# A nanobody against a response regulatory domain-containing protein

The starting design was a nanobody (VHH) that sat against a largely helical patch of its target, a response regulatory domain-containing protein, using all three CDRs and part of its framework. Structures and outcomes here were computed predictions, not measurements.

Target: MEAAPNWSGKIILVVEDDKFTSFIIQNFLQKTQATIYSASNGEQAVELALKHQPDVILMDIKMPGISGIEATQRIREYMPNTIIIAQTAFVSETDKANAINAGCNEFITKPLSSEKVLGTIARYL

Starting binder: EVQLQASGGGLVQAGGSLRLSCAASGRISSNQLFAWFRQAPGKEREFVTAIIWSGSKTSYTDSVKGRFTISRDNAKNTVYLEMNSLKPEDTAVYYCATLDLDNPTTYNPRDYFQYWGQGTQVTVSS

Computed backbone of the complex, before any changes:
């Protein structure tokens, strides 16, 4: 039996416009004791990031409205040190460069798994 | 091999109700996710609703929220979808699928799910 990491007192913001994917990610995080906020678009992501000052943001890059790239740039104007982990279906070097240039610390390729999500966040918490 | 059997579909008039069942053979973990998807002719399969087997959390796509209810029966290893106030737009083949959230493995990059049942047809006439 593997123990879940204990992130009590940590705040994680999940940014994902697809309701099913958001539900899965939140359930991967359920046993960590972290406080989880969820945004369904980039504008809400910026709003909740500024309001709650999360320790980690899981940012879906492809979203309607403002993209995860633009949301990251806006968040970085106010929060230069917050850990932002991009979620992407693509692994091209151009996509990686765009995420890094916008201010992302790292990325996770889809499809997501509990191991990928928890393992990546653990490197920063 | 885990097998899922979806049943309960049929023809119903608009405003009517149906209950779909998804029976699972095999062992179900407490962190097992079950979901219903549907596919209308000429369209891609879309998410309808999901439940974590422990019964603590559910999710619904907006178009069914308030009309559909997902639930489970531990004794029968069965997930139900109660569909009320049915509309012609709900006409589709309904599929159930499952994923063990505690056993993360990489499967089809387009899907998170390990196992799918055969579909059951729901037809809503006006």
């Amino acid at each position: 039996m593997e123990a879940a990491p204990n992130w009590s007192g940590k705040i994680i913001l999940v940014v994902e416009d697809d309701k099913f994917t958001s539900f899965i990610i939140q359930n991967f995080l359920q046993k960590t004791q972290a406080t989880i906020y969820s945004a369904s678009n980039g504008e809400q992501a910026v709003e909740l990031a500024l309001k709650h000052q999360p320790d980690v943001i899981l940012m879906d890059i492809k979203m309607p409205g403002i993209s995860g790239i633009e949301a990251t740039q806006r968040i970085r104007e106010y929060m230069p040190n917050t850990i932002i982990i991009a979620q992407t279906a693509f692994v091209s070097e151009t996509d990686k460069a765009n995420a890094i240039n916008a201010g992302c610390n790292e990325f996770i390729t889809k499809p997501l798994s509990s191991e990928k999500v928890l393992g990546t966040i653990a490197r920063y918490l | 091999e885990v097998q899922l059997q979806a049943s309960g579909g049929g023809l119903v008039q608009a405003g009517g109700s149906l209950r779909l069942s998804c029976a699972a053979s095999g062992r179900i973990s407490s962190n097992q996710l079950f979901a219903w998807f549907r596919q209308a002719p000429g369209k891609e399969r879309e998410f309808v609703t999901a439940i974590i087997w422990s019964g603590s959390k559910t999710s619904y796509t907006d178009s069914v929220k308030g009309r559909f209810t997902i639930s489970r029966d531990n004794a029968k290893n069965t997930v139900y979808l109660e569909m009320n106030s049915l509309k012609p737009e709900d006409t589709a083949v309904y599929y159930c699928a499952t994923l063990d959230l505690d056993n993360p493995t990489t499967y089809n990059p387009r899907d998170y799910f390990q196992y799918w049942g055969q579909g059951t047809q729901v037809t809503v006439s006006s």

Numbering runs sequentially along each chain, not by an antibody scheme. The target's Phe20 lay among the binder's Leu33, Phe37, Phe47, Ala50, Tyr112 and Phe113, while its Phe23 rested against Leu33 and CDR2. The binder's Asp62 formed a salt bridge with target Lys19, and CDR3 reached the target loop around Pro111.

## The residues around the target's phenylalanines

The first design had asparagine in place of Leu33, a CDR1 residue touching target Phe20 and Phe23. With this change, predicted affinity fell sharply. No reliable pose emerged, probably because a polar amide was a poor substitute for leucine against two aromatic rings.

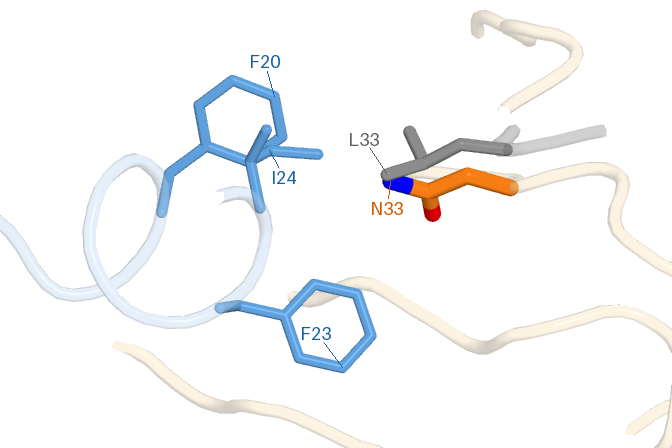
Asparagine (orange) in place of binder Leu33 (gray), with target Phe20, Phe23 and Ile24 in blue. Dashes in these pictures mark polar contacts in a single prediction; the description keeps to bonds found in a majority of the models.

Next came tyrosine in place of Ser59, which lay against target Phe23, and isoleucine in place of Thr106, which grazed target Pro111. Here the pair lowered predicted binding. The binder could not be placed with confidence, and this design alone could not show which change was responsible.

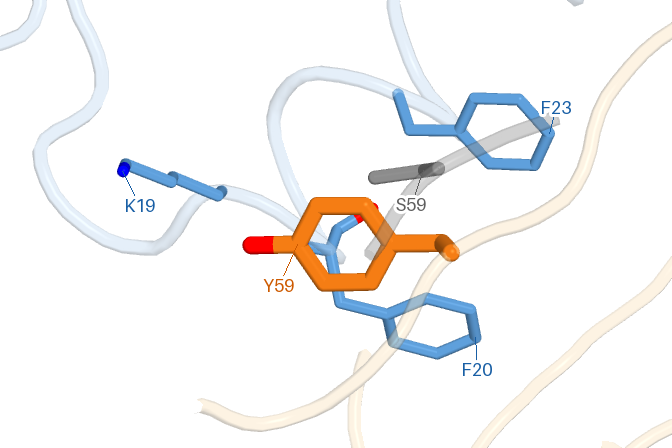
Tyrosine in place of binder Ser59, with target Lys19, Phe20 and Phe23.

Leucine in place of Ile52, a CDR2 contact for target Phe23 and Asn27, was combined with glycine in place of Leu99, a CDR3 residue with no consistent target contact. Where both were made, modelled affinity slipped. The pose was uncertain; altered packing in CDR2 or a floppier CDR3 could each have contributed.

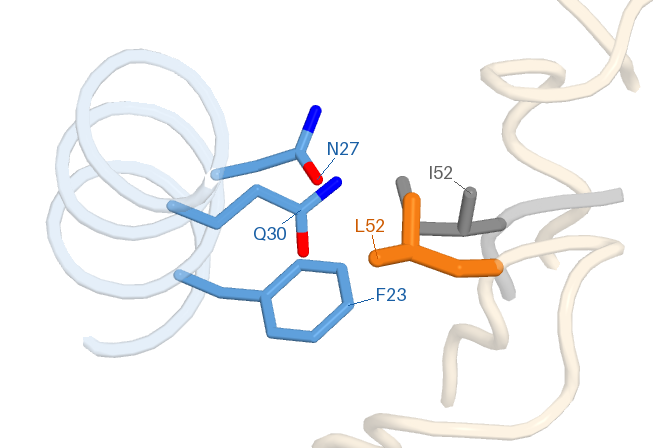
Leucine in place of binder Ile52, with target Phe23, Asn27 and Gln30.

Another design put proline in place of Leu33, against both target phenylalanines, and alanine in place of Ser56, which brushed target Gln30. For this pair, binding was expected to fall. No convincing pose was found. Proline may have distorted the backbone or covered the rings poorly, although its effect was not isolated.

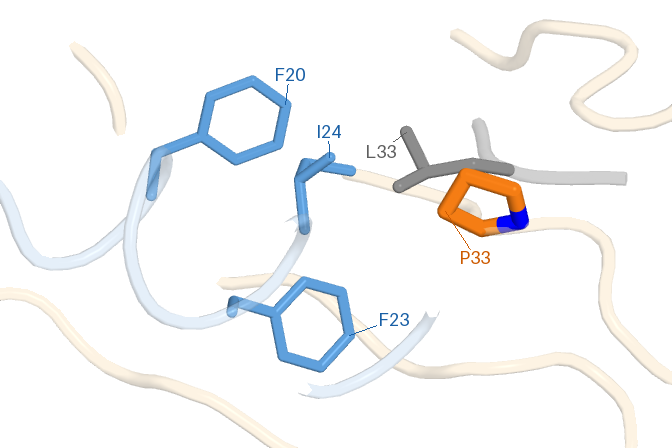
Proline in place of binder Leu33, with target Phe20, Phe23 and Ile24.

## The CDR3 loop and the edge of CDR2

Isoleucine in place of Thr106, at the fringe of target Pro111, was then tried alone. The predicted outcome was an improvement, and this became the working design. Ile106 packed against Pro111, plausibly because a larger, wholly nonpolar side chain suited the proline ring. That also pointed to Tyr59 as the liability in the earlier pair, perhaps through crowding near target Phe23.

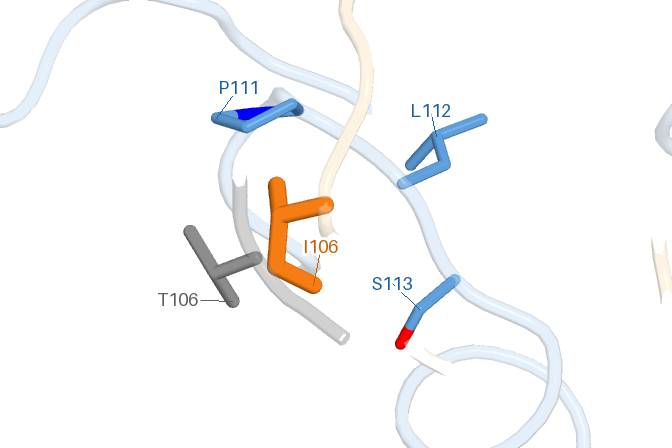
Isoleucine in place of binder Thr106, with target Pro111, Leu112 and Ser113.

On that background came leucine in place of Tyr112, whose ring met target Phe20 and Ile24. The change left the modelled binder about as sticky as before and was not kept. The leucine made no lasting target contact, so the tyrosine's packing was apparently dispensable here.

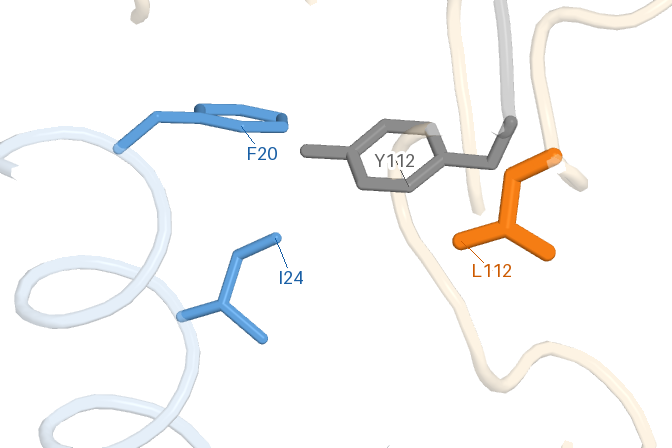
Leucine in place of binder Tyr112, with target Phe20 and Ile24.

The next design had asparagine in place of Thr58, a CDR2 residue that only skimmed target Phe23. With it, predicted affinity held roughly steady, and the working design kept threonine. Asparagine made the same glancing contact, suggesting that little depended on this side chain.

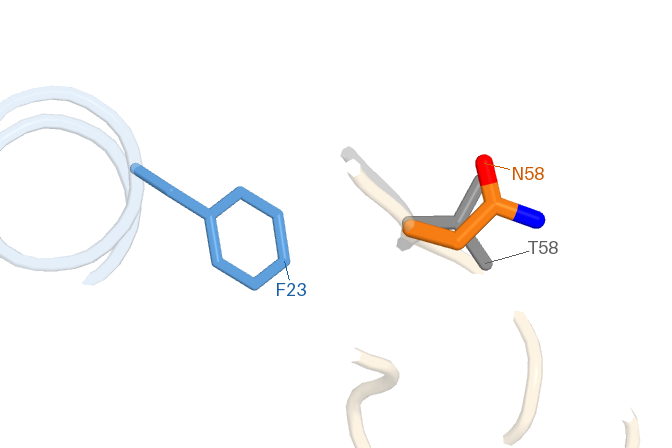
Asparagine in place of binder Thr58, with target Phe23.

Two CDR3 changes followed: asparagine in place of Pro109, which now lay on target Phe20 and Thr21, and tryptophan in place of Phe113, another neighbour of Phe20. Together they greatly lowered predicted binding. No dependable pose remained. Losing proline may have loosened the loop, or the larger indole may have crowded Phe20.

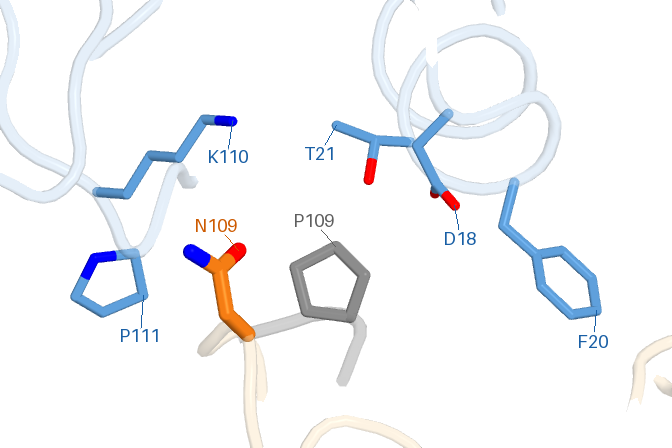
Asparagine in place of binder Pro109, with target Asp18, Phe20, Thr21, Lys110 and Pro111.

Arginine in place of Lys57, which lay along target Phe23 and Gln30, came with glycine in place of Asn108, which rested on target Pro111. Where both were made, computed affinity climbed, and both joined the working design. Arg57 kept the old contacts and added a hydrogen bond to target Asn27, while Gly108 hardly reached Pro111. The new bond, glycine's backbone freedom, or both could have helped.

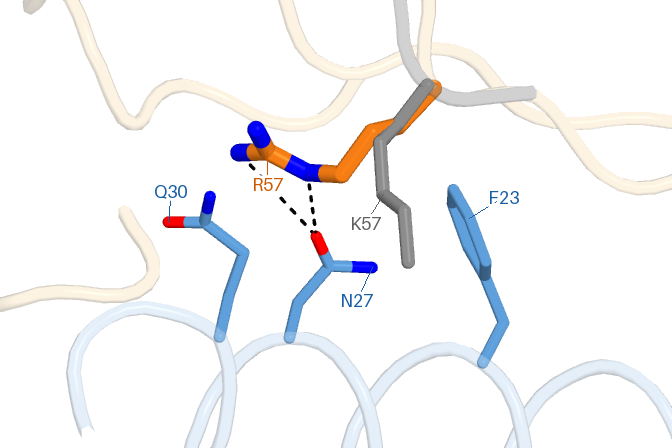
Arginine in place of binder Lys57, with target Phe23, Asn27 and Gln30.

Next were asparagine in place of Asp102, which by now had no regular target partner, and tyrosine in place of Arg110, which formed salt bridges with target Asp17 and Asp60 while sitting near the like-charged target Lys110. For this design, binding was expected to fall. Asn102 stayed unengaged, and Tyr110 settled on target Ala89. Losing the salt bridges probably outweighed any relief from repulsion, though Asn102 could not be ruled out.

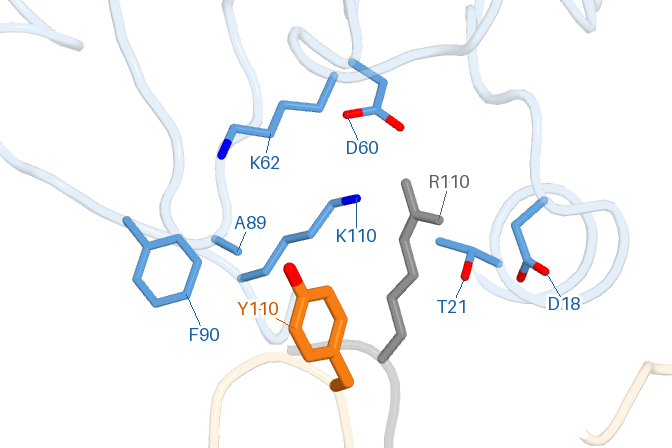
Tyrosine in place of binder Arg110, with target residues including Asp60, Ala89 and Lys110.

## Contacts along the target helix and beside it

Arginine in place of Ile52 altered a residue seated on target Phe23 and Asn27. The predicted outcome was a steep decline. Arg52 hydrogen-bonded to target Asn27 and Gln30 but left Phe23, and the binder's Arg57 lost its own hold on Asn27 and Gln30. The new bonds seemingly just displaced a neighbour's contacts, at the cost of nonpolar packing.

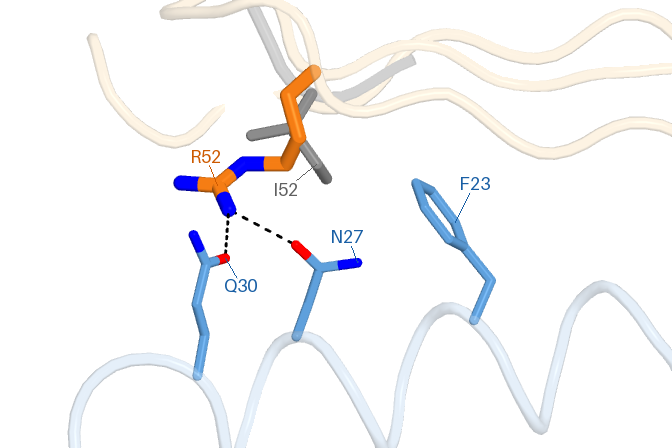
Arginine in place of binder Ile52, with target Phe23, Asn27 and Gln30.

Histidine in place of Ile106, the contact for target Pro111, was paired with alanine in place of Pro109, at this stage against target Ala89. The pair made the modelled binder less sticky. His106 found no stable contact, and Ala109 only grazed Pro111. The binder's Leu101 also left target Asn27, and its Lys65 approached the like-charged target Lys19, suggesting a poorer fit beyond the changed positions.

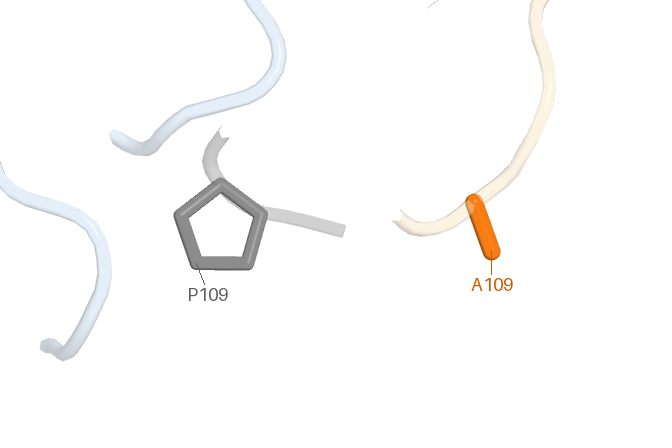
Alanine in place of binder Pro109, with the old binder laid onto the new pose and no target residue near enough to draw.

Then came threonine in place of Ser59, against target Phe23, and proline in place of Asp102, which had no steady partner. With both, predicted affinity fell a long way. Thr59 still met Phe23 and Pro102 brushed target Phe28, but the pose shifted: binder Phe37, Leu101 and Ile106 came off target Phe20, Asn27 and Pro111, respectively. Either the extra methyl group or a constrained CDR3 backbone might have moved it.

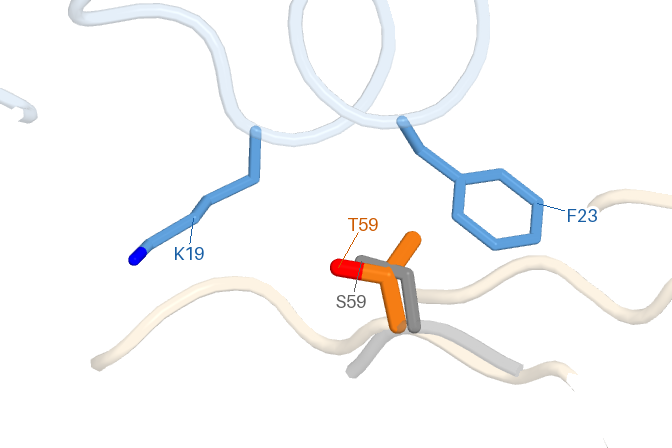
Threonine in place of binder Ser59, with target Lys19 and Phe23.

Another design had arginine in place of Tyr112, the ring beside target Phe20 and Ile24. Here the change lowered predicted binding severely. Arginine made no lasting contact, and binder Ile106 lost target Pro111. Since leucine had given up the tyrosine's contacts without clear cost, the likelier problem was a positive charge beside a nonpolar cluster, or its effect on the loop's shape.

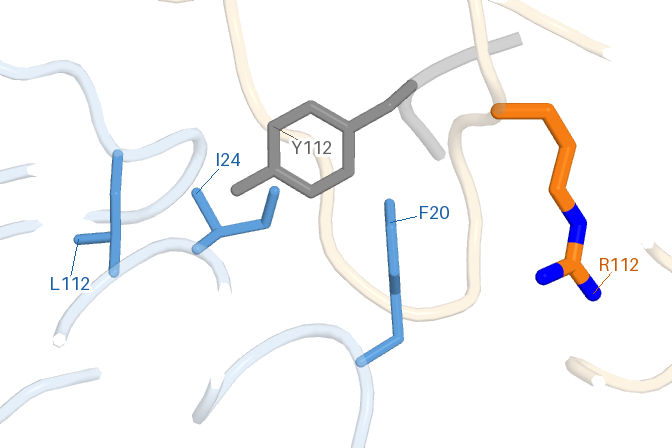
Arginine in place of binder Tyr112, with target Phe20, Ile24 and Leu112.

Serine in place of Arg57, which touched target Phe23 and Gln30 and bonded to Asn27, was tried with asparagine in place of Thr58, at the edge of Phe23. Where both were made, modelled affinity was about preserved; neither was kept. Ser57 lost Gln30 but retained the Phe23 contact and the hydrogen bond, while Asn58 remained peripheral. Arginine's length and charge therefore seemed unnecessary.

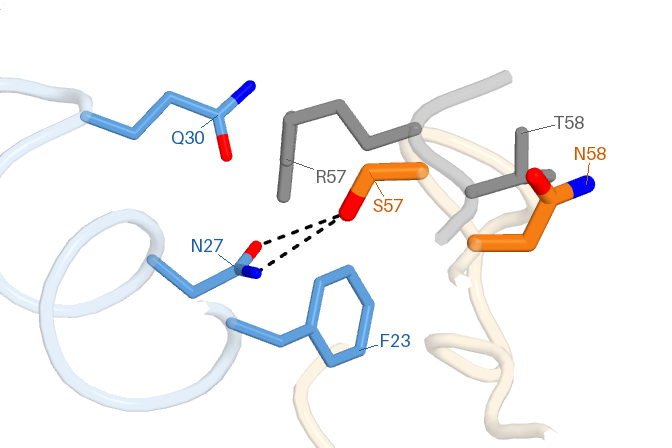
Serine in place of binder Arg57 and asparagine in place of Thr58, with target Phe23, Asn27 and Gln30.

Leucine in place of Ile52, on target Phe23 and Asn27, then returned as a single change. Binding was expected to fall steeply. Leucine made only glancing contact with target Phe23, Asn27 and Gln30. As the two side chains are isomers, shape was the likely cause: isoleucine branches nearer the backbone, apparently where this helix needed the bulk.

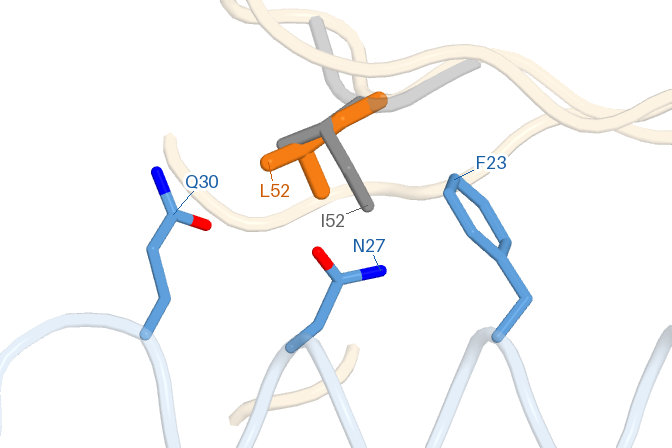
Leucine in place of binder Ile52, with target Phe23, Asn27 and Gln30.

## CDR3 beside the target's Pro111 loop

Serine in place of Asn31, a CDR1 residue without a consistent contact, accompanied valine in place of Ile106, on target Pro111. The predicted outcome was a decline. Neither new residue engaged the target steadily, and binder Leu101 lost a contact with target Ile24. Valine was perhaps too short to reach Pro111, though it was not tested alone.

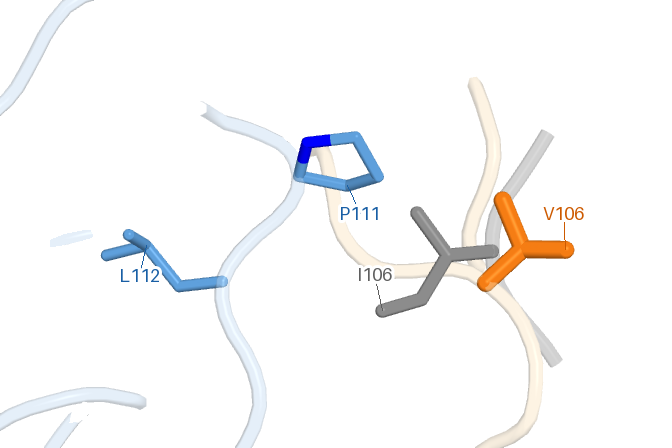
Valine in place of binder Ile106, with target Pro111 and Leu112.

Leucine in place of Pro104, which by then had no steady contact, was combined with tyrosine in place of Ile106, on target Pro111. The pair rendered the modelled binder stickier and was kept. Leu104 packed against target Ile24 and Phe28. Tyr106 lay against target Phe20, Thr21, Ile24 and Leu112, with a hydrogen bond to Thr21 and a backbone-to-backbone one to Leu112.

Nearby, binder Leu99 gained contact with target Phe20, while binder Thr105 and Tyr107 took over target Pro111. CDR3 seemed to have settled more fully between the target's helix and loop, though neither change could be credited alone.

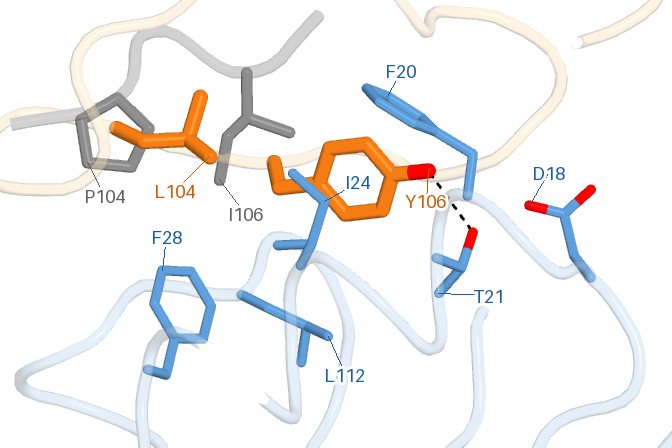
Tyrosine in place of binder Ile106 and leucine in place of Pro104, with the old binder laid onto the new pose beside target Asp18, Phe20, Thr21, Ile24, Phe28 and Leu112.

## The whole interface

That last design was the best overall, with a confidently modelled interface and predicted binding far better than the start's. It carried arginine in place of Lys57, leucine in place of Pro104, tyrosine in place of Thr106 and glycine in place of Asn108.

Final binder: EVQLQASGGGLVQAGGSLRLSCAASGRISSNQLFAWFRQAPGKEREFVTAIIWSGSRTSYTDSVKGRFTISRDNAKNTVYLEMNSLKPEDTAVYYCATLDLDNLTYYGPRDYFQYWGQGTQVTVSS

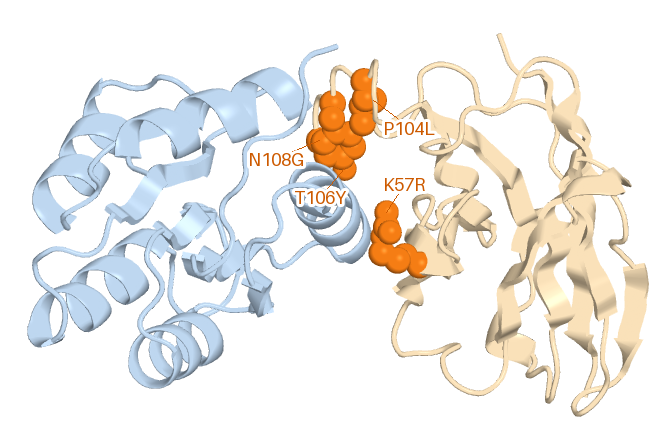
The final complex, with the target pale blue, the binder pale orange and side chains that differ from the start as orange spheres.

The predictions favored a close-fitting, mostly nonpolar surface around target Phe20 and Phe23. On the binder, that meant leucine at 33 and specifically isoleucine at 52, alongside Phe37, Phe47, Ala50 and Phe113. At the rim, they favored a small serine at 59 and a residue at 57 able to hydrogen-bond to target Asn27, whether arginine or serine. In CDR3, they favored a large side chain with ample nonpolar surface at 106, best as tyrosine paired with leucine at 104.

The single changes to avoid were asparagine at 33, leucine or arginine at 52, and arginine at 112, where tyrosine or leucine served. Designs that enlarged Ser59, put histidine or valine at 106, or replaced Pro109 or Arg110 were also predicted to bind less well, although each carried a second change.